# Fitting a nanobody to a patch of helices and loops

A tryptophan sits in a loop beside helices on our target, the large polyvalent protein associated domain-containing protein from Oscillospiraceae. All structures and binding outcomes here are computed; none is measured.

Target: MKVEFTFDKEQIQQYGYTVDAVKQTILRGFVAKGLRCTSDDEPMTFTDSGHKEDFSNMWAILMALLRTDWFPKFAASCTWYDDDGTQEDVLSQAWKIQRQKMA

Starting nanobody: QLQLVESGGGLVQAGGSLRLSCTASGFAIAMGWFRQGPGKEREFVASIYSIGDTTNYADSVKGRFTISRDNAKNTLYLQMNSLKSEDTAVYYCAAQTESKLRLPQDPDAYDYWGKGTRVTVSS

Predicted starting complex, target first:
């Protein structure tokens, strides 16, 4: 399993942040759960470490990112890759989360 | 429970330098400095992560201020050079002990705060 991130650098800079600050915030979320960063370039990439809880931990982080006020604005793409080769557009979930907050 | 104690504030002439210190009672994954000037809202100054030494600075202090830390002493430093009257403020040390997926400029990223140290820059 892996997830890939790309970032909207102009949007990040317009709000007075740096791409490095955004990347480091995400990195620390994954590292806190023992998940592995395999690329610090774009796309920024994280994989499971072979532990049974990695799937649930990765998705908990992704859902928490979608709930922030900054991640949906600053991410250009966020793509989940399953072990069977299927893909999911994680950012497409953002508007479902907004409906949950409004309910 | 983490405790933060700032020191090093004082009166300094414009163009001068001052070094602030903040001693933490334990480990923090990120630490930072915020300031509140007279009649202003609290604003971000600088932050540093304990691993990787990634630093972040507010645009208003870039090139003049340097944040650093000594992990052996659990101490955060802010070296302030080329001080201006606009830098007059109470400076607060802040610490994060858990990842919250909040950007370092967000004061809600930090769980623990010092009482502050006053810096006055005279012209």
């Amino acid at each position: 399993m892996k997830v890939e991130f790309t970032f909207d650098k102009e949007q990040i800079q317009q709000y007075g942040y740096t791409v490095d600050a955004v990347k480091q915030t995400i990195l620390r979320g994954f590292v806190a759960k023992g998940l592995r960063c395999t690329s610090d370039d774009e796309p920024m990439t994280f994989t499971d470490s072979g532990h049974k809880e990695d799937f649930s931990n990765m998705w908990a982080i992704l859902m928490a990112l979608l709930r922030t006020d900054w991640f949906p604005k600053f991410a250009a793409s966020c793509t989940w890759y399953d072990d069977d080769g299927t893909q999911e557009d994680v950012l497409s979930q953002a508007w479902k989360i907004q409906r949950q907050k409004m309910a | 429970q983490l405790q933060l104690v700032e020191s090093g504030g004082g009166l300094v002439q414009a163009g001068g330098s001052l070094r602030l210190s903040c001693t933490a009672s334990g480990f923090a994954i990120a630490m930072g400095w915020f300031r509140q000037g007279p009649g202003k809202e609290r604003e971000f100054v600088a932050s540093i992560y304990s691993i990787g030494d990634t630093t972040n600075y507010a645009d208003s202090v870039k090139g003049r201020f340097t944040i650093s830390r000594d992990n052996a002493k659990n101490t955060l430093y802010l070296q302030m050079n080329s001080l201006k009257s606009e830098d007059t403020a109470v400076y607060y040390c802040a610490a994060q002990t858990e990842s919250k997926l909040r950007l370092p400029q967000d004061p809600d990223a930090y769980d623990y705060w010092g009482k502050g140290t006053r810096v006055t820059v005279s012209s």

Numbering is sequential along each chain, not an antibody scheme. Each round mutates the incumbent, the best binder so far.

## The binder's loops

Problem 1: Is predicted binding lost with p.Gln96Arg and p.Asp106Glu?

Solution: Yes, it declines. Neither original residue steadily touches the target, and the variant has no reliable pose, so contacts cannot explain this. The starting design stays.

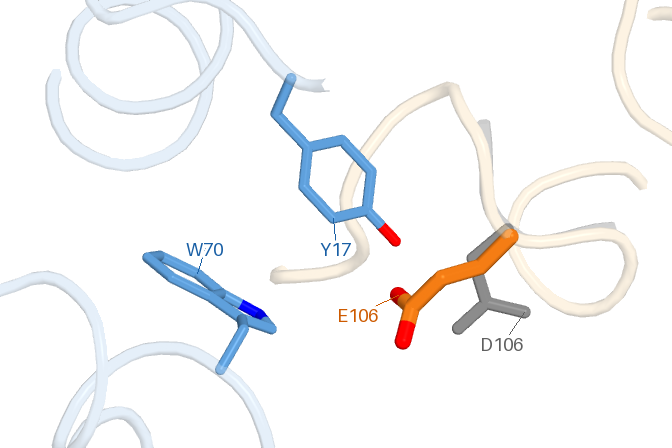
Mutation p.Asp106Glu near target Tyr17 and Trp70, with the old side chain gray, the new one orange and target residues blue. These views use one predicted model apiece and draw its polar contacts as dashes; some don't hold up in repeat predictions, and the text doesn't count them.

Problem 2: Are p.Ser99Val and p.Leu103Val likely to make the binder stickier?

Solution: No, likely less sticky. Binder Ser99 rests against target Arg28, while binder Leu103 nestles among target Tyr17, Val22, Thr25, Trp70 and Phe74. Shorter valine may underfill that largely hydrophobic pocket, but the new pose is uncertain and either mutation could be responsible.

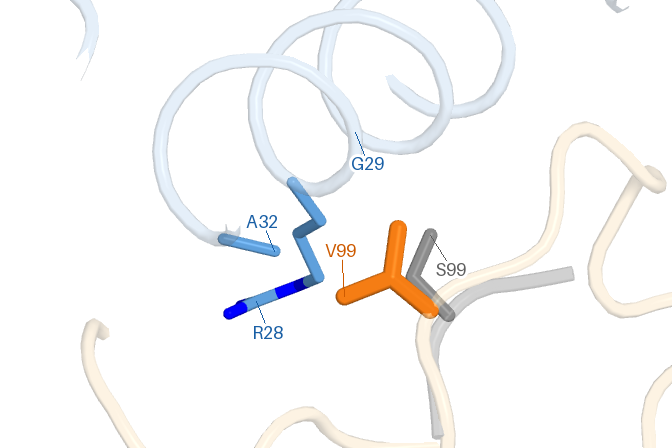
Mutation p.Ser99Val, overlaid on the earlier pose, with target Arg28, Gly29 and Ala32.

Problem 3: Do p.Tyr49Ser and p.Thr54Ser weaken or strengthen modelled binding?

Solution: They weaken it greatly. Binder Tyr49 lies against target Gln24 and Arg28, and binder Thr54 against that same glutamine. The variant cannot be placed confidently; in this background, two small serines may leave too little support.

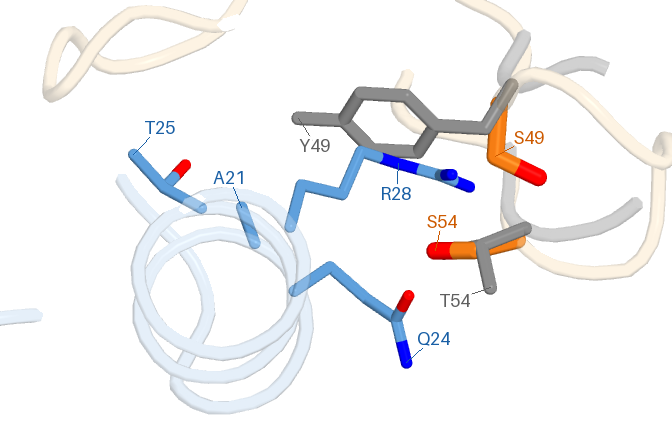
Mutations p.Tyr49Ser and p.Thr54Ser, overlaid on the earlier pose, with target Gln24 and Arg28.

Problem 4: In which direction do p.Leu103Pro and p.Gln105Ser push predicted binding?

Solution: Sharply downward. Binder Leu103 occupies the pocket and binder Gln105 touches target Tyr17; their replacements yield no dependable pose. Proline has less reach and restricts the backbone, a plausible cause that this pair does not isolate.

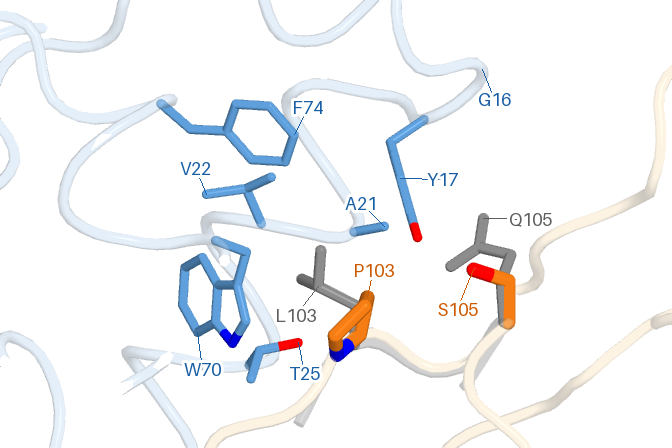
Mutations p.Leu103Pro and p.Gln105Ser, overlaid on the earlier pose, with target Tyr17, Trp70 and Phe74.

## The rim of the interface

Problem 5: Is computed binding lost with p.Gly52Arg?

Solution: Yes, it declines. Binder Gly52 has no lasting target contact, and the arginine variant's placement is uncertain. Glycine may allow a loop shape that arginine disfavors.

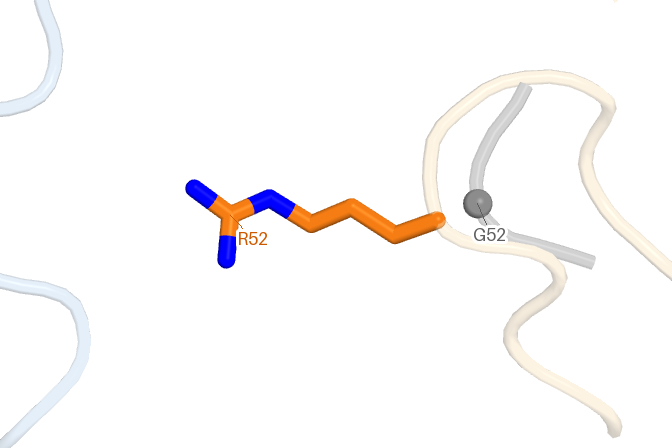
Mutation p.Gly52Arg, with no target residue close enough to draw.

Problem 6: Is p.Ala30Leu likely to make the binder stickier?

Solution: Yes, likely stickier, and this becomes the incumbent. Neither side chain steadily touches the target, so contacts leave the gain unexplained. The larger leucine might help settle its own loop.

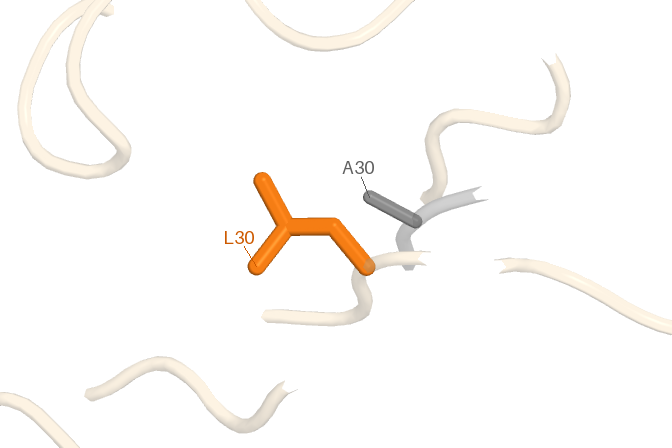
Mutation p.Ala30Leu, with no target residue within drawing range.

## The Trp70 pocket and the Asp20 to Arg28 helix face

Problem 7: With binder Leu30 present, do p.Leu103Pro and p.Gln105Ser weaken or strengthen predicted binding?

Solution: They weaken it greatly, again leaving no trustworthy pose. Leu30 apparently cannot compensate for changing the residues that meet the pocket and target Tyr17.

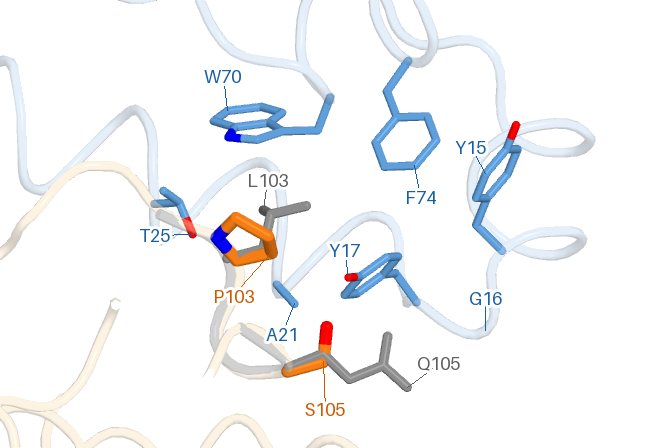
Mutations p.Leu103Pro and p.Gln105Ser, overlaid on the earlier pose, with target Tyr17, Thr25 and Trp70.

Problem 8: With binder Leu30 present, in which direction do p.Tyr49Ser and p.Thr54Ser push modelled binding?

Solution: Sharply upward, giving a new incumbent. Binder Ser49 only grazes target Gln24 and Arg28, but binder Ser54 keeps the Gln24 contact and adds a hydrogen bond to target Asp20. Binder Ile29 and Leu30 now press against Arg28, while binder Ile51 loses its backbone hydrogen bond to that arginine and gains contact with target Leu27.

Only Leu30 distinguishes this variant from round 3's. Perhaps removing the bulky tyrosine pays only when leucine can take over beside Arg28.

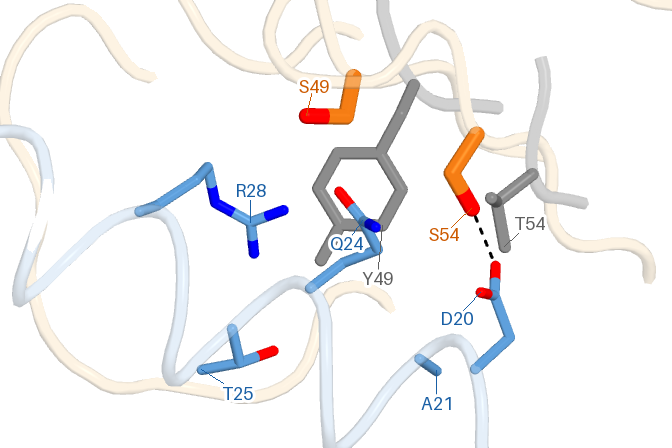
Mutations p.Tyr49Ser and p.Thr54Ser with target Asp20, Gln24 and Arg28.

Problem 9: Is predicted binding lost with p.Ile51His and p.Ser54His?

Solution: No, it is gained, and both mutations join the incumbent. Binder His51 gives up isoleucine's contacts with target Leu27, Arg28 and Val31. Binder His54 both touches and hydrogen-bonds to target Asp20 and Gln24, where serine bonds only to Asp20. Its larger ring, with two nitrogens, plausibly suits this polar pair, though this round cannot divide the credit.

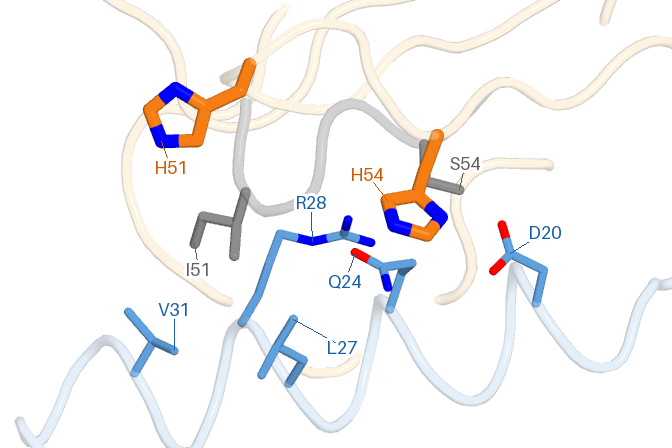
Mutations p.Ile51His and p.Ser54His with target Asp20, Gln24, Leu27, Arg28 and Val31.

Problem 10: Are p.Leu30Tyr and p.Pro104Leu likely to make the binder stickier?

Solution: No, likely far less sticky. Binder Leu30 leans on target Arg28, and binder Pro104 on target Ala21. Tyrosine may crowd the arginine, or losing proline may loosen the pocket-binding loop; without a reliable new pose, both remain guesses.

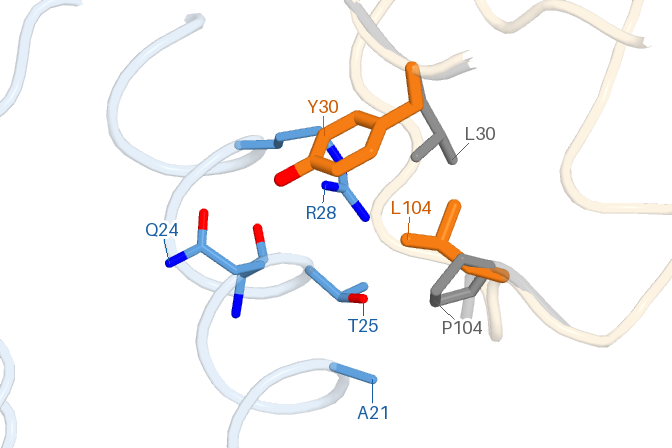
Mutations p.Leu30Tyr and p.Pro104Leu, overlaid on the earlier pose, with target Ala21 and Arg28.

Problem 11: Do p.Gly52Arg and p.His54Ser weaken or strengthen computed binding?

Solution: They weaken it. Binder Arg52 forms a salt bridge with target Asp40, where glycine has no steady partner. Binder Ser54, however, loses the hydrogen bond to target Gln24 and the packing against target Asp20. The new charge pair apparently cannot cover the costs.

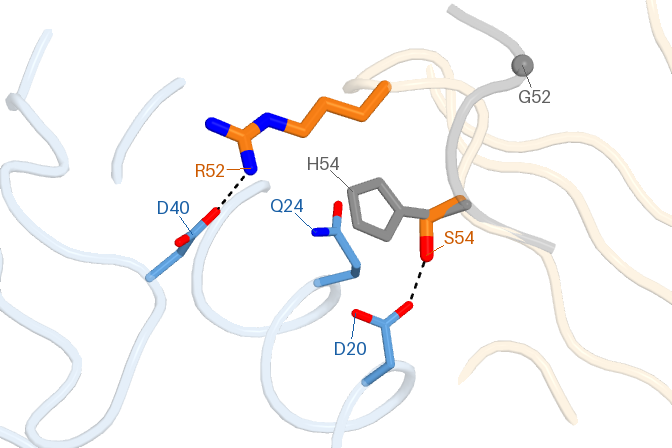
Mutations p.Gly52Arg and p.His54Ser with target Asp20, Gln24 and Asp40.

Problem 12: In which direction do p.Leu30Glu and p.Ser99Gln push predicted binding?

Solution: Steeply downward. Binder Glu30 trades leucine's packing for a salt bridge with target Arg28. Binder Gln99 touches target Arg28 and Ala32 but lacks serine's hydrogen bond to the backbone of target Gly29. Binder Ile29 also loses Arg28, and binder His54 loses target Asp20. Nonpolar packing may suit this arginine better than charge pairing, although neither mutation is isolated.

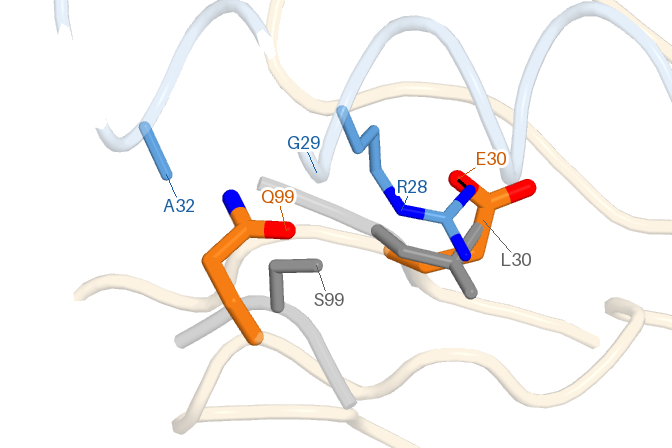
Mutations p.Leu30Glu and p.Ser99Gln with target Arg28, Gly29 and Ala32.

## Around target Thr18 and Asp20

Problem 13: Is modelled binding lost with p.Asn56Asp and p.Leu103Met?

Solution: Yes, it declines. Binder Asp56 keeps asparagine's hydrogen bond to target Thr18. Binder Met103 stays in the pocket, gaining target Ala21 but losing target Phe74. Branched leucine may fit better than flexible methionine, or aspartate's added charge may be unwelcome.

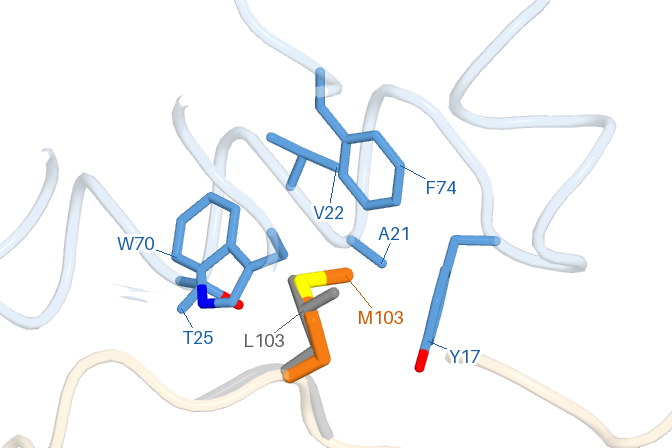
Mutation p.Leu103Met with target Tyr17, Ala21, Trp70 and Phe74.

Problem 14: Is p.His54Ser alone likely to make the binder stickier?

Solution: No, likely less sticky. Serine still bonds to target Asp20 and touches target Gln24, but histidine does both with each. This isolates the value of binder His54, which probably comes from engaging the pair more fully.

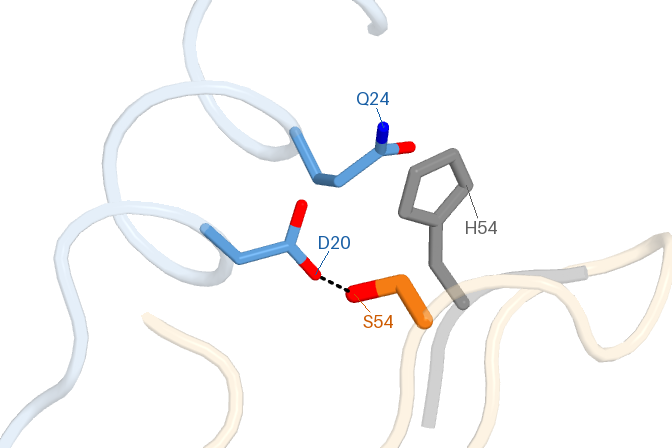
Mutation p.His54Ser with target Asp20 and Gln24.

## Around target Arg28

Problem 15: Do p.Ile29Asp and p.Arg102Tyr weaken or strengthen predicted binding?

Solution: They weaken it greatly. Binder Ile29 sits against target Arg28, which aspartate hardly reaches. Either residue at binder position 102 only brushes target Thr25, Arg28 and Trp70, and binder His54 stops packing against target Asp20. Losing isoleucine's nonpolar surface is a plausible cause, but the tyrosine could contribute.

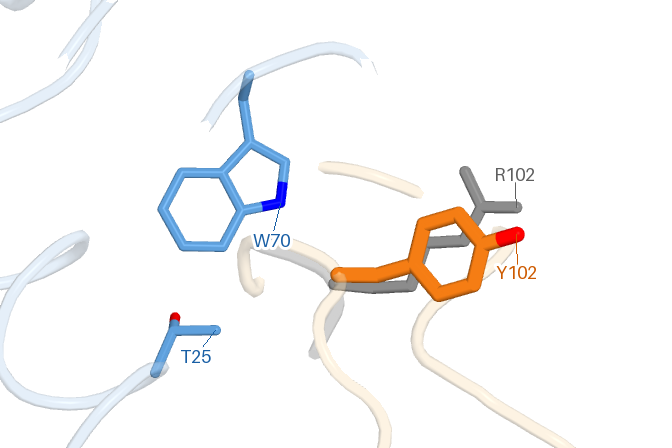
Mutation p.Arg102Tyr with target Thr25 and Trp70.

Problem 16: In which direction does p.His51Ile push computed binding?

Solution: Downward. Isoleucine regains target Leu27, Arg28 and Val31, whereas histidine has no steady partner. Yet binder His54 loses target Asp20, and binder Ser99 no longer rests on Arg28. Binder His51 may therefore help indirectly, by favoring a pose that serves other residues.

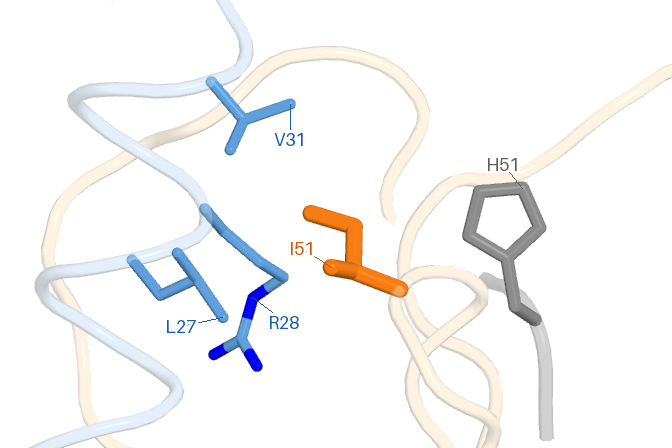
Mutation p.His51Ile, with the old binder overlaid on the new pose, beside target Leu27, Arg28 and Val31.

## The whole interface

The best design is the incumbent from round 9, carrying p.Ala30Leu, p.Tyr49Ser, p.Ile51His and p.Thr54His. It is predicted to bind far better than the start, with a confidently modelled interface.

Final nanobody: QLQLVESGGGLVQAGGSLRLSCTASGFAILMGWFRQGPGKEREFVASISSHGDHTNYADSVKGRFTISRDNAKNTLYLQMNSLKSEDTAVYYCAAQTESKLRLPQDPDAYDYWGKGTRVTVSS

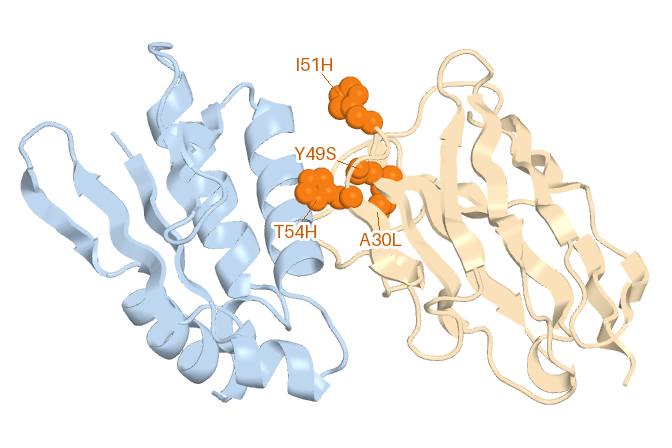
The final complex, with the target pale blue, the binder pale orange and side chains that differ from the start as orange spheres.

The predictions favor leucine at binder position 103, in the pocket lined by target Tyr17, Trp70 and Phe74, with binder Pro104 and Gln105 alongside. Binder Leu101, never varied, touches target Ala64 and Leu65 and makes a backbone hydrogen bond to Trp70.

Around target Arg28, they favor the binder's aliphatic Ile29 and Leu30 and small Ser99. Serine at binder position 49, always introduced with a change at 54, is favored only with Leu30 present. On the polar side, they favor binder His54 spanning target Asp20 and Gln24, supported by binder His51, while binder Asn56 bonds to target Thr18.

They disfavor arginine at binder position 52 and, judging from paired mutations only, replacing binder Leu103 or placing acids at binder positions 29 and 30. A new salt bridge or extra packing is best judged alongside what the rest of the interface loses.